# Designing a minibinder for an AlpA family regulator

The target is an AlpA family transcriptional regulator from Chitinibacteraceae.

Target sequence: MTTCASFPAVATVTPAKTATPVDYLLRLQALRQQVGLSRSSIYAAIAAGTFPKPVRLGGNSVAWLQSEVSAWVSERIAERDQEVTRERA

Starting binder: QQNFNFPGNNAYVFDDFMYDFYYYFREERSTRGLRSLLRSFSRYAQQNGLLIDEEEYEDSIALAREMRRDGDTDIARQMERIMRRYYRRLQ

This is the structural model for those sequences.
């Protein structure tokens, strides 16, 4: 601890290194683990415009940006919260 | 005979193929693109010993069914044949 003479100008937090000068790329297997959807559900949602499209990595390779997947999750949370508000009204 | 540009993990190859194939079927509507992707996948699988599992096979067959429903019978049959060829069956 004493070896940390000062905080850097950019504060680093765990995992708020995710405050996030760097985005992460998810391959389909990791994506499925995070969102709990099948391949077919993800592809259908992409086609419907309700799930983020992947980025090209070169050749035939694709991956999803962690930030965009996280935003999608936040939208699901917002929809749940909107439903709670509607029930109260 | 060399596989040095191959990462050794065939799971990614099928996933990448399926995304592009789905895109050309649903978004680009490109029969030429679909045939080109199938040839590339088949060549890669043969050269690199790629096999697909039951879930991957079933996903392929489900997409082929959608393609037939859309009138793309010849390309759907080609996909089924290729996926059947590389499907690893449990004994």
């Amino acid at each position: 601890m004493t070896t940390c003479a000062s905080f850097p100008a950019v504060a680093t937090v765990t995992p708020a290194k995710t405050a996030t000068p760097v985005d992460y790329l998810l391959r389909l297997q990791a994506l499925r683990q995070q969102v709990g959807l099948s391949r077919s559900s993800i592809y259908a949602a992409i086609a419907a415009g309700t799930f983020p499209k992947p980025v090209r990595l070169g050749g035939n390779s694709v991956a999803w940006l962690q930030s965009e997947v996280s935003a999608w999750v936040s939208e699901r949370i917002a929809e749940r919260d909107q439903e709670v508000t509607r029930e109260r009204a | 005979q060399q596989n040095f540009n191959f990462p050794g993990n065939n799971a990614y190859v099928f996933d990448d193929f399926m995304y592009d194939f789905y895109y050309y079927f649903r978004e680009e509507r490109s029969t030429r693109g679909l045939r080109s992707l199938l040839r590339s996948f088949s060549r890669y699988a043969q050269q690199n010993g790629l096999l697909i599992d039951e879930e991957e096979y079933e996903d392929s067959i489900a997409l082929a069914r959608e393609m037939r429903r859309d009138g793309d019978t010849d390309i759907a049959r080609q996909m089924e044949r290729i996926m059947r060829r590389y499907y690893r069956r449990l004994q």

Every structure and binding outcome here is predicted from a modeled interface, not measured.

## Round 1

Problem: How does the starting binder fare with phenylalanine in place of Tyr12 and lysine in place of Glu56?

Solution: It ranks far lower, so the start remains the current lead. Tyr12 originally rests against target Arg27, and Glu56 grazes target Arg39. The variant has no reliable binding pose. Lysine may repel that second arginine, but its effect cannot be separated from losing the tyrosine hydroxyl.

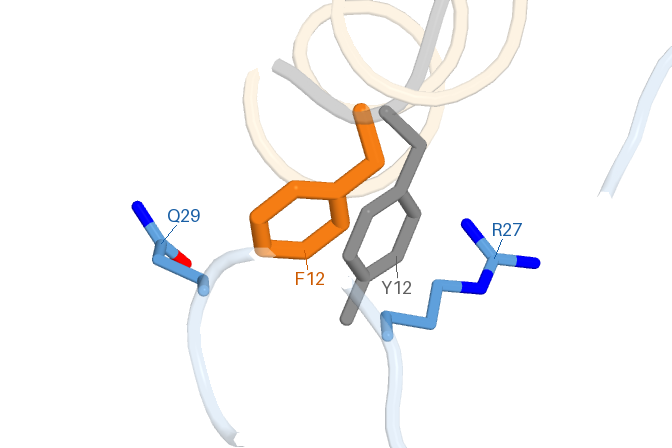
Phenylalanine (orange) in place of Tyr12 (gray), with target Arg27 and Gln29 (blue). These views use one predicted model apiece and draw its polar contacts as dashes; a bond that most other predictions lack is treated as absent in the text.

## Round 2

Problem: What follows from valine in place of Tyr12 and phenylalanine in place of Tyr22?

Solution: The pair is predicted to be neutral and is not kept. Valine only brushes target Arg27, while phenylalanine preserves the packing against target Tyr43 and Ala47. Neither the ring at binder position 12 nor the hydroxyl at 22 seems essential.

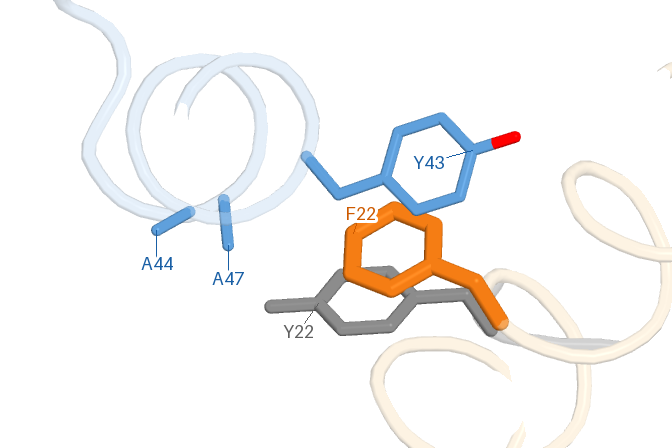
Phenylalanine in place of Tyr22, with target Tyr43, Ala44 and Ala47.

## Round 3

Problem: What happens with phenylalanine in place of Tyr19 and glutamate in place of Asp59?

Solution: The variant ranks far lower and is dropped. In the current lead, Tyr19 lies against target Tyr43, Pro54 and Val62, and Asp59 forms a salt bridge with target Arg39. Although both mutations are conservative, the binder can no longer be placed confidently. The tyrosine hydroxyl, the acid's exact reach, or both may matter.

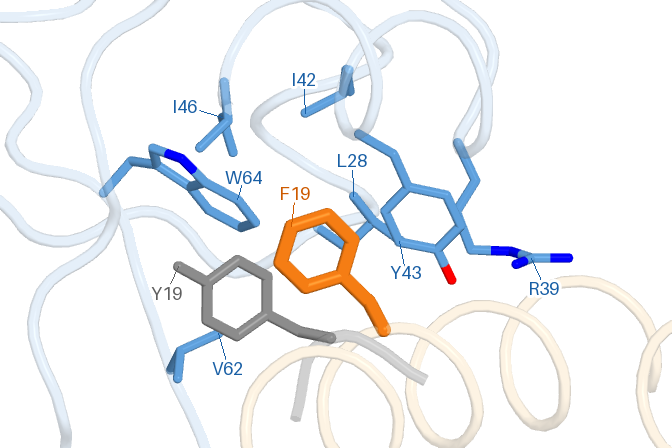
Phenylalanine in place of Tyr19, with target residues including Tyr43, Ile46 and Val62.

## Round 4

Problem: Where does the binder rank with valine in place of Met18, isoleucine in place of Tyr19, leucine in place of Glu55 and glutamine in place of Glu56?

Solution: Far lower, and the current lead stands. Met18 and Tyr19 normally share target Tyr43, while Glu55 pairs with target Arg32. No dependable pose emerges. Beta-branched residues may suit the first helix poorly, and removing two acids plausibly reduces attraction to the target's arginines.

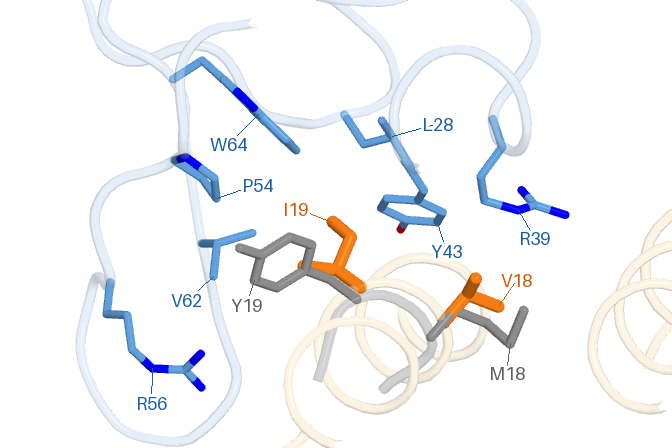
Isoleucine in place of Tyr19 and valine in place of Met18, with target residues including Tyr43, Pro54 and Val62.

## Round 5

Problem: What is the effect of glutamine in place of Phe14 and arginine in place of Glu55?

Solution: The pair is predicted to be strongly deleterious and is discarded. Phe14 lies against target Arg39 in the current lead, and Glu55 bridges to target Arg32. The new contacts are uncertain, but likely costs include lost aromatic packing and one positive charge facing another.

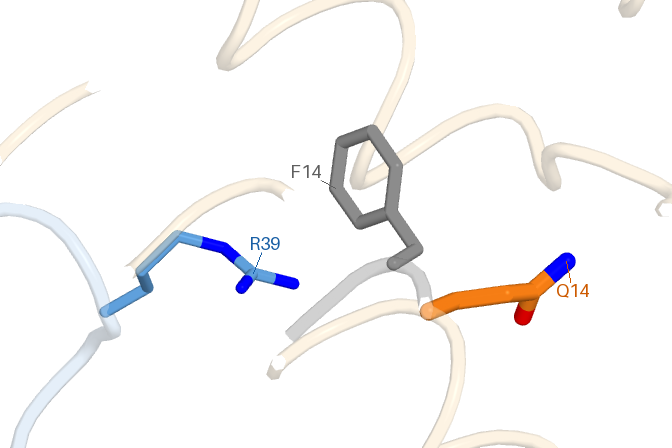
Glutamine in place of Phe14, overlaid on the earlier pose, with target Arg39.

## Round 6

Problem: How does the binder respond to tryptophan in place of Asp20 and leucine in place of Met79?

Solution: It ranks higher and becomes the current lead. Asp20 offers a salt bridge to target Arg56 and a hydrogen bond to target Asn60. Tryptophan instead packs against both and target Val62, and hydrogen-bonds to the Asn60 backbone. Its broad ring probably explains the gain, since position 79 makes no lasting target contact, though neither mutation is tested alone. Elsewhere, binder Glu27 gains a salt bridge to target Lys53, while binder Met18 loses its packing against target Tyr43.

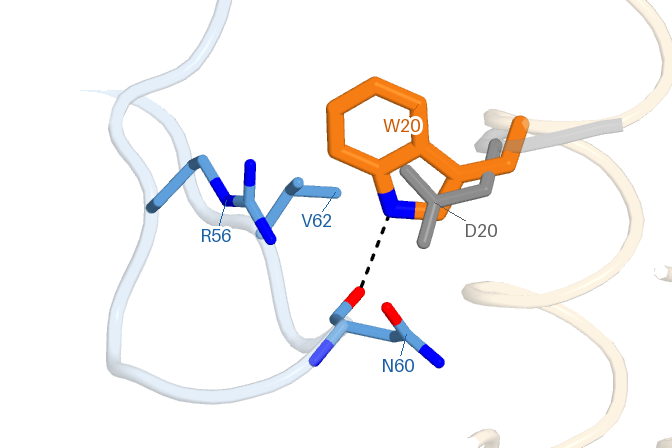
Tryptophan in place of Asp20, with target Arg56, Asn60 and Val62.

## Round 7

Problem: What comes of leucine in place of Phe4, aspartate in place of Tyr12, histidine in place of Tyr22 and alanine in place of Ser60?

Solution: The set is predicted to be beneficial, and all four mutations join the current lead. Asp12 keeps the packing against target Arg27 and adds a salt bridge. His22 retains target Tyr43 and also reaches target Ser40. Leu4 has less contact with target Asn60 than phenylalanine does, and Ala60 stays off the interface. Binder Met18 regains target Tyr43, and binder Tyr19 picks up target Ile46. Better charge and polar matching may underlie the gain, but no single mutation can be credited.

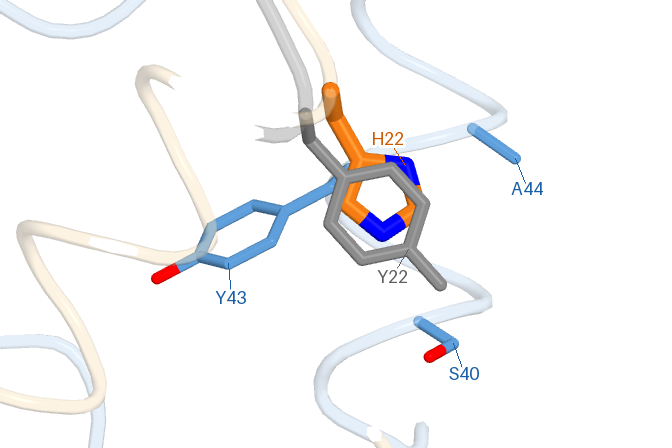
Histidine in place of Tyr22, with target Ser40, Tyr43 and Ala44.

## Round 8

Problem: What happens with histidine in place of Pro7, aspartate in place of Gly8, valine in place of Tyr19 and lysine in place of Asp59?

Solution: This variant ranks far lower and is set aside. Beforehand, Pro7 touches target Gly59, Tyr19 covers a hydrophobic patch, and Asp59 engages target Arg39 and Ser40. Afterward, the pose is unresolved. Valine may be too small for the patch, lysine may repel the arginine, and the loop may change shape.

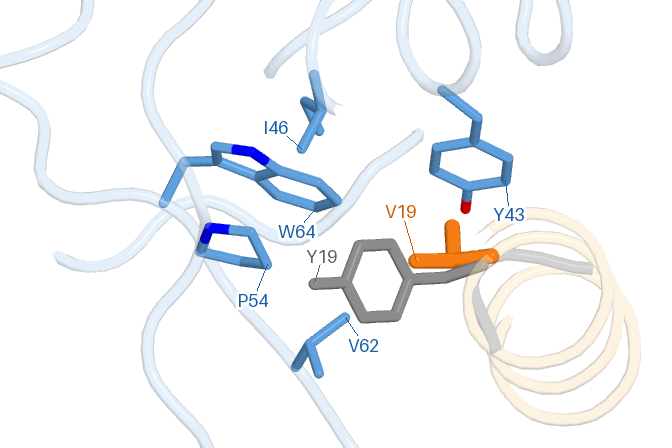
Valine in place of Tyr19, overlaid on the earlier pose, with target residues including Tyr43, Ile46 and Val62.

## Round 9

Problem: How does the binder fare with phenylalanine in place of Leu4, tyrosine in place of Gly8, tryptophan in place of Asp16 and histidine in place of Tyr19?

Solution: The combination is predicted to be strongly deleterious, leaving the current lead unchanged. Asp16 normally pairs with target Arg27 and hydrogen-bonds to target Ser61 and the Val62 backbone. The variant yields no trustworthy pose. Tryptophan is unlikely to reproduce that network, and histidine offers less hydrophobic surface than Tyr19.

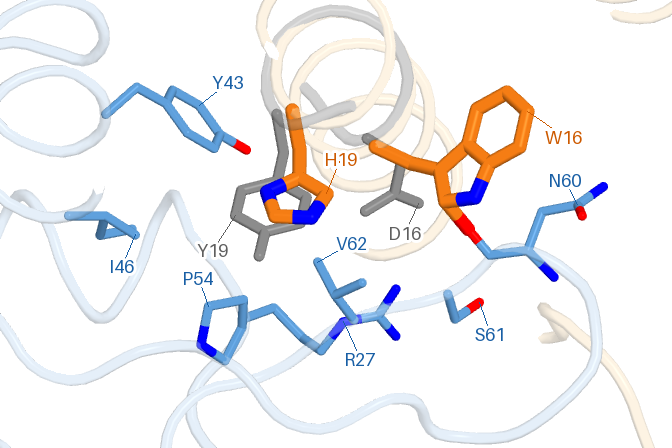
Tryptophan in place of Asp16 and histidine in place of Tyr19, with target residues including Arg27, Tyr43 and Ser61.

## Round 10

Problem: What follows from phenylalanine in place of Leu4 and arginine in place of Glu58?

Solution: The ranking is about the same, and neither mutation is kept. Phenylalanine restores packing against target Asn60, but binder Asn5 and Phe6 each lose a contact with that residue, suggesting an even trade. Position 58 has no persistent target contact with either charge.

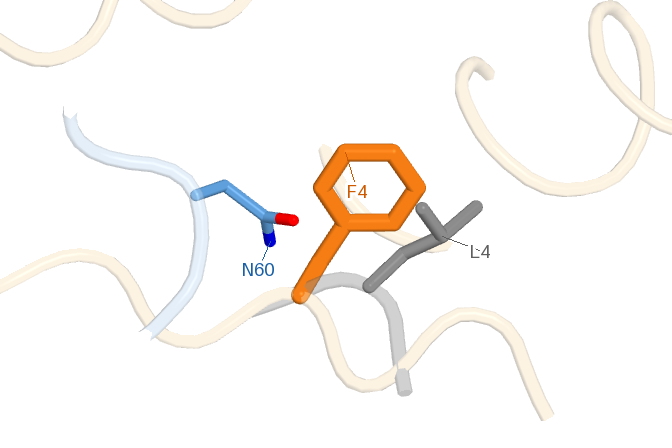
Phenylalanine in place of Leu4, with target Asn60.

## Round 11

Problem: What is the effect of alanine in place of Met18 and asparagine in place of Asp59?

Solution: The design ranks far lower and is dropped. Alanine still touches target Tyr43 but lacks methionine's reach to target Arg39. Asparagine merely grazes that arginine, losing the salt bridge and also the hydrogen bond to target Ser40. Both mutations withdraw contacts from Arg39, which suggests that surrounding it matters.

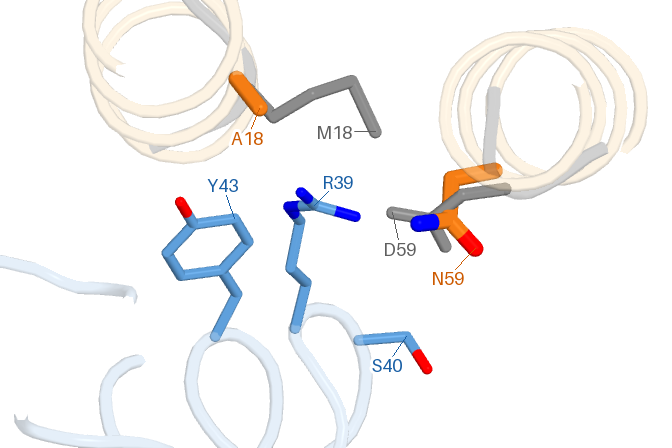
Alanine in place of Met18 and asparagine in place of Asp59, with target Arg39, Ser40 and Tyr43.

## Round 12

Problem: Where does the binder rank with histidine in place of Leu4, leucine in place of Asn5, tyrosine in place of Trp20 and glutamine in place of Asp59?

Solution: Far below the current lead, which stays. There, Asn5 and Trp20 both hydrogen-bond with target Asn60, and Asp59 pairs with target Arg39. The variant cannot be positioned reliably. Tyrosine may miss tryptophan's bonding geometry, and glutamine lacks the charge for a salt bridge.

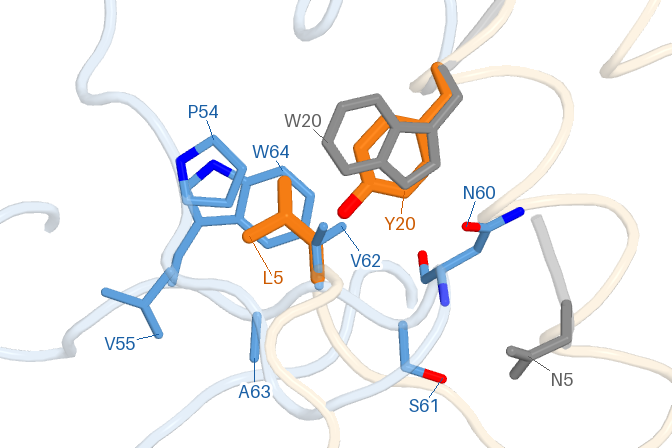
Tyrosine in place of Trp20 and leucine in place of Asn5, overlaid on the earlier pose, with target residues including Asn60, Ser61 and Val62.

## Round 13

Problem: What comes of leucine in place of Met18, isoleucine in place of Tyr19, aspartate in place of Trp20 and tyrosine in place of Glu27?

Solution: These mutations are predicted to be strongly deleterious and are discarded. They remove both rings that meet target Val62, along with the acid that pairs with target Lys53. No convincing pose remains, plausibly because so much of the first helix's contact surface changes at once.

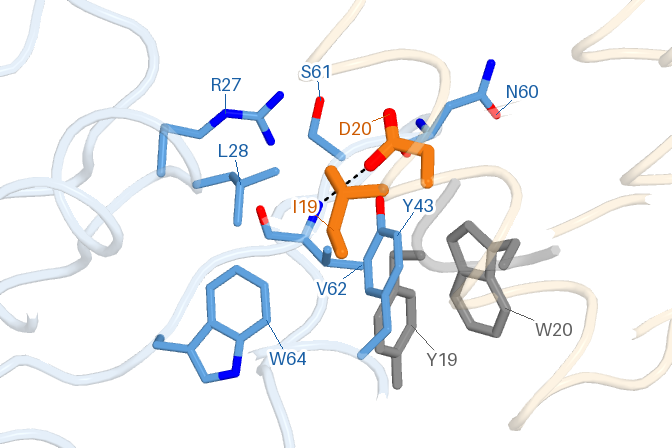
Isoleucine in place of Tyr19 and aspartate in place of Trp20, with target residues including Tyr43, Asn60 and Val62.

## Round 14

Problem: How does the binder respond to serine in place of Ala11, threonine in place of Phe14, serine in place of Met18 and leucine in place of Glu56?

Solution: It ranks far lower, so the current lead holds. The smaller residues at 14 and 18 no longer pack against target Arg39, although Ser18 still meets target Tyr43. Binder Asp59, itself unchanged, also loses its salt bridge to that arginine. Phe14 and Met18 may therefore help hold the arginine where the acid can reach it.

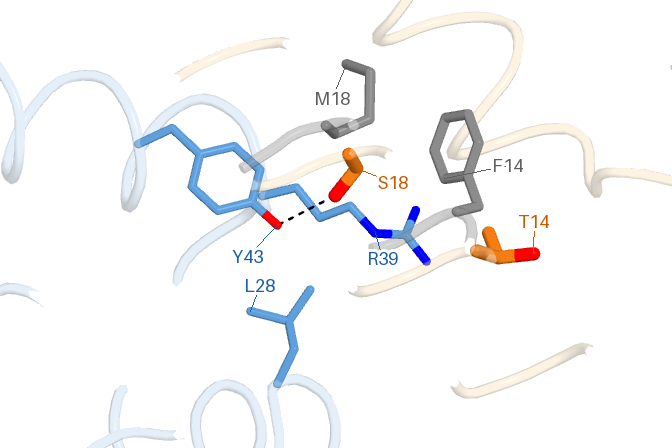
Serine in place of Met18 and threonine in place of Phe14, with target Leu28, Arg39 and Tyr43.

## Round 15

Problem: What happens with isoleucine in place of Pro7 and asparagine in place of Asp15?

Solution: The pair is predicted to be neutral and is not adopted. Asparagine keeps the contacts with target Leu28 and Tyr43, and turns the salt bridge to target Arg39 into a hydrogen bond. Position 7 trades packing against target Gly59 for a backbone hydrogen bond to target Ser61. The charge at 15 seems dispensable, unless the new loop contact compensates.

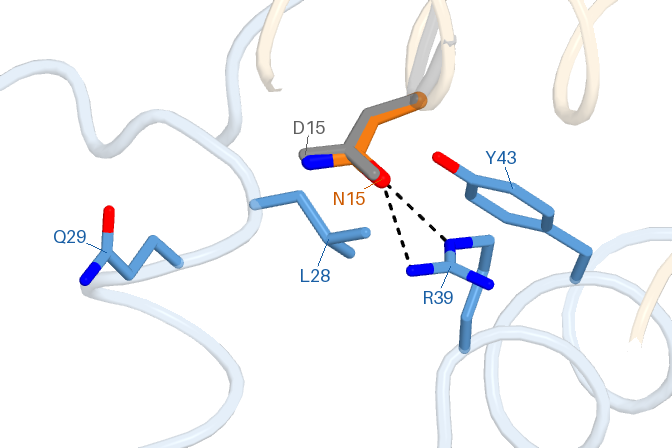
Asparagine in place of Asp15, with target Leu28, Gln29, Arg39 and Tyr43.

## Round 16

Problem: What follows from arginine in place of Gly8, leucine in place of Ala11, tryptophan in place of Tyr19 and glutamine in place of Glu55?

Solution: The variant ranks lower and is not kept. Tryptophan covers the same target residues as tyrosine, and positions 8 and 11 still make little or no contact. Glutamine, however, gives up salt bridges to target Arg32 and Arg39. That loss is a plausible cause, though binder Asn5, Met18 and Glu27 also shed contacts.

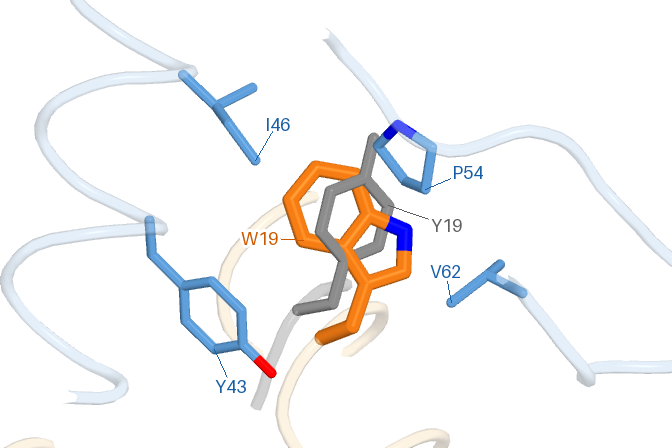
Tryptophan in place of Tyr19, with target Tyr43, Ile46, Pro54 and Val62.

## What the target wants

The best design is the lead from round 7, carrying Leu4, Asp12, Trp20, His22, Ala60 and Leu79. It ranks far higher than the start, with a confidently predicted interface.

Final binder: QQNLNFPGNNADVFDDFMYWFHYYFREERSTRGLRSLLRSFSRYAQQNGLLIDEEEYEDAIALAREMRRDGDTDIARQLERIMRRYYRRLQ

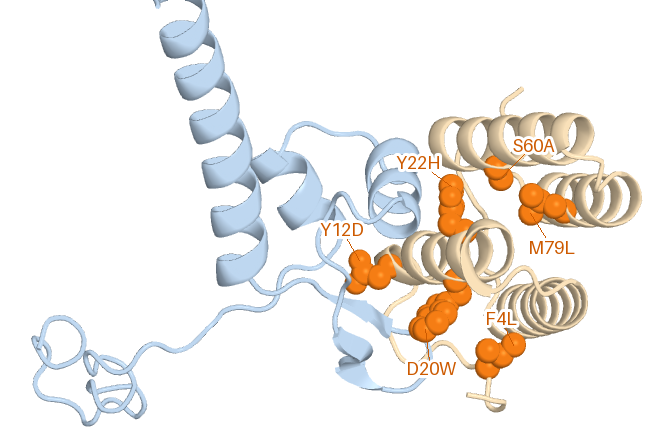
The final complex, with the target pale blue, the binder pale orange and side chains that differ from the start as orange spheres.

The predictions favor acids facing the target's positive charges: binder Asp12 and Asp16 at target Arg27, binder Glu55 at target Arg32 and Arg39, binder Asp59 at target Arg39, and binder Glu27 at target Lys53.

They also favor large side chains along the binder's first helix. Phe14 and Met18 flank target Arg39, Tyr19 covers target Tyr43, Ile46, Pro54 and Val62, and Trp20 combines packing with a hydrogen bond to the target backbone. There is more freedom at binder positions 4, 15 and 22, which accept leucine or phenylalanine, aspartate or asparagine, and several aromatic rings, respectively.

Because every round combines mutations, these individual preferences are inferences. Taken together, the predictions argue against shrinking binder residues 14 and 18, replacing Tyr19, putting bulk at 16, or neutralizing or reversing the acids at 55 and 59.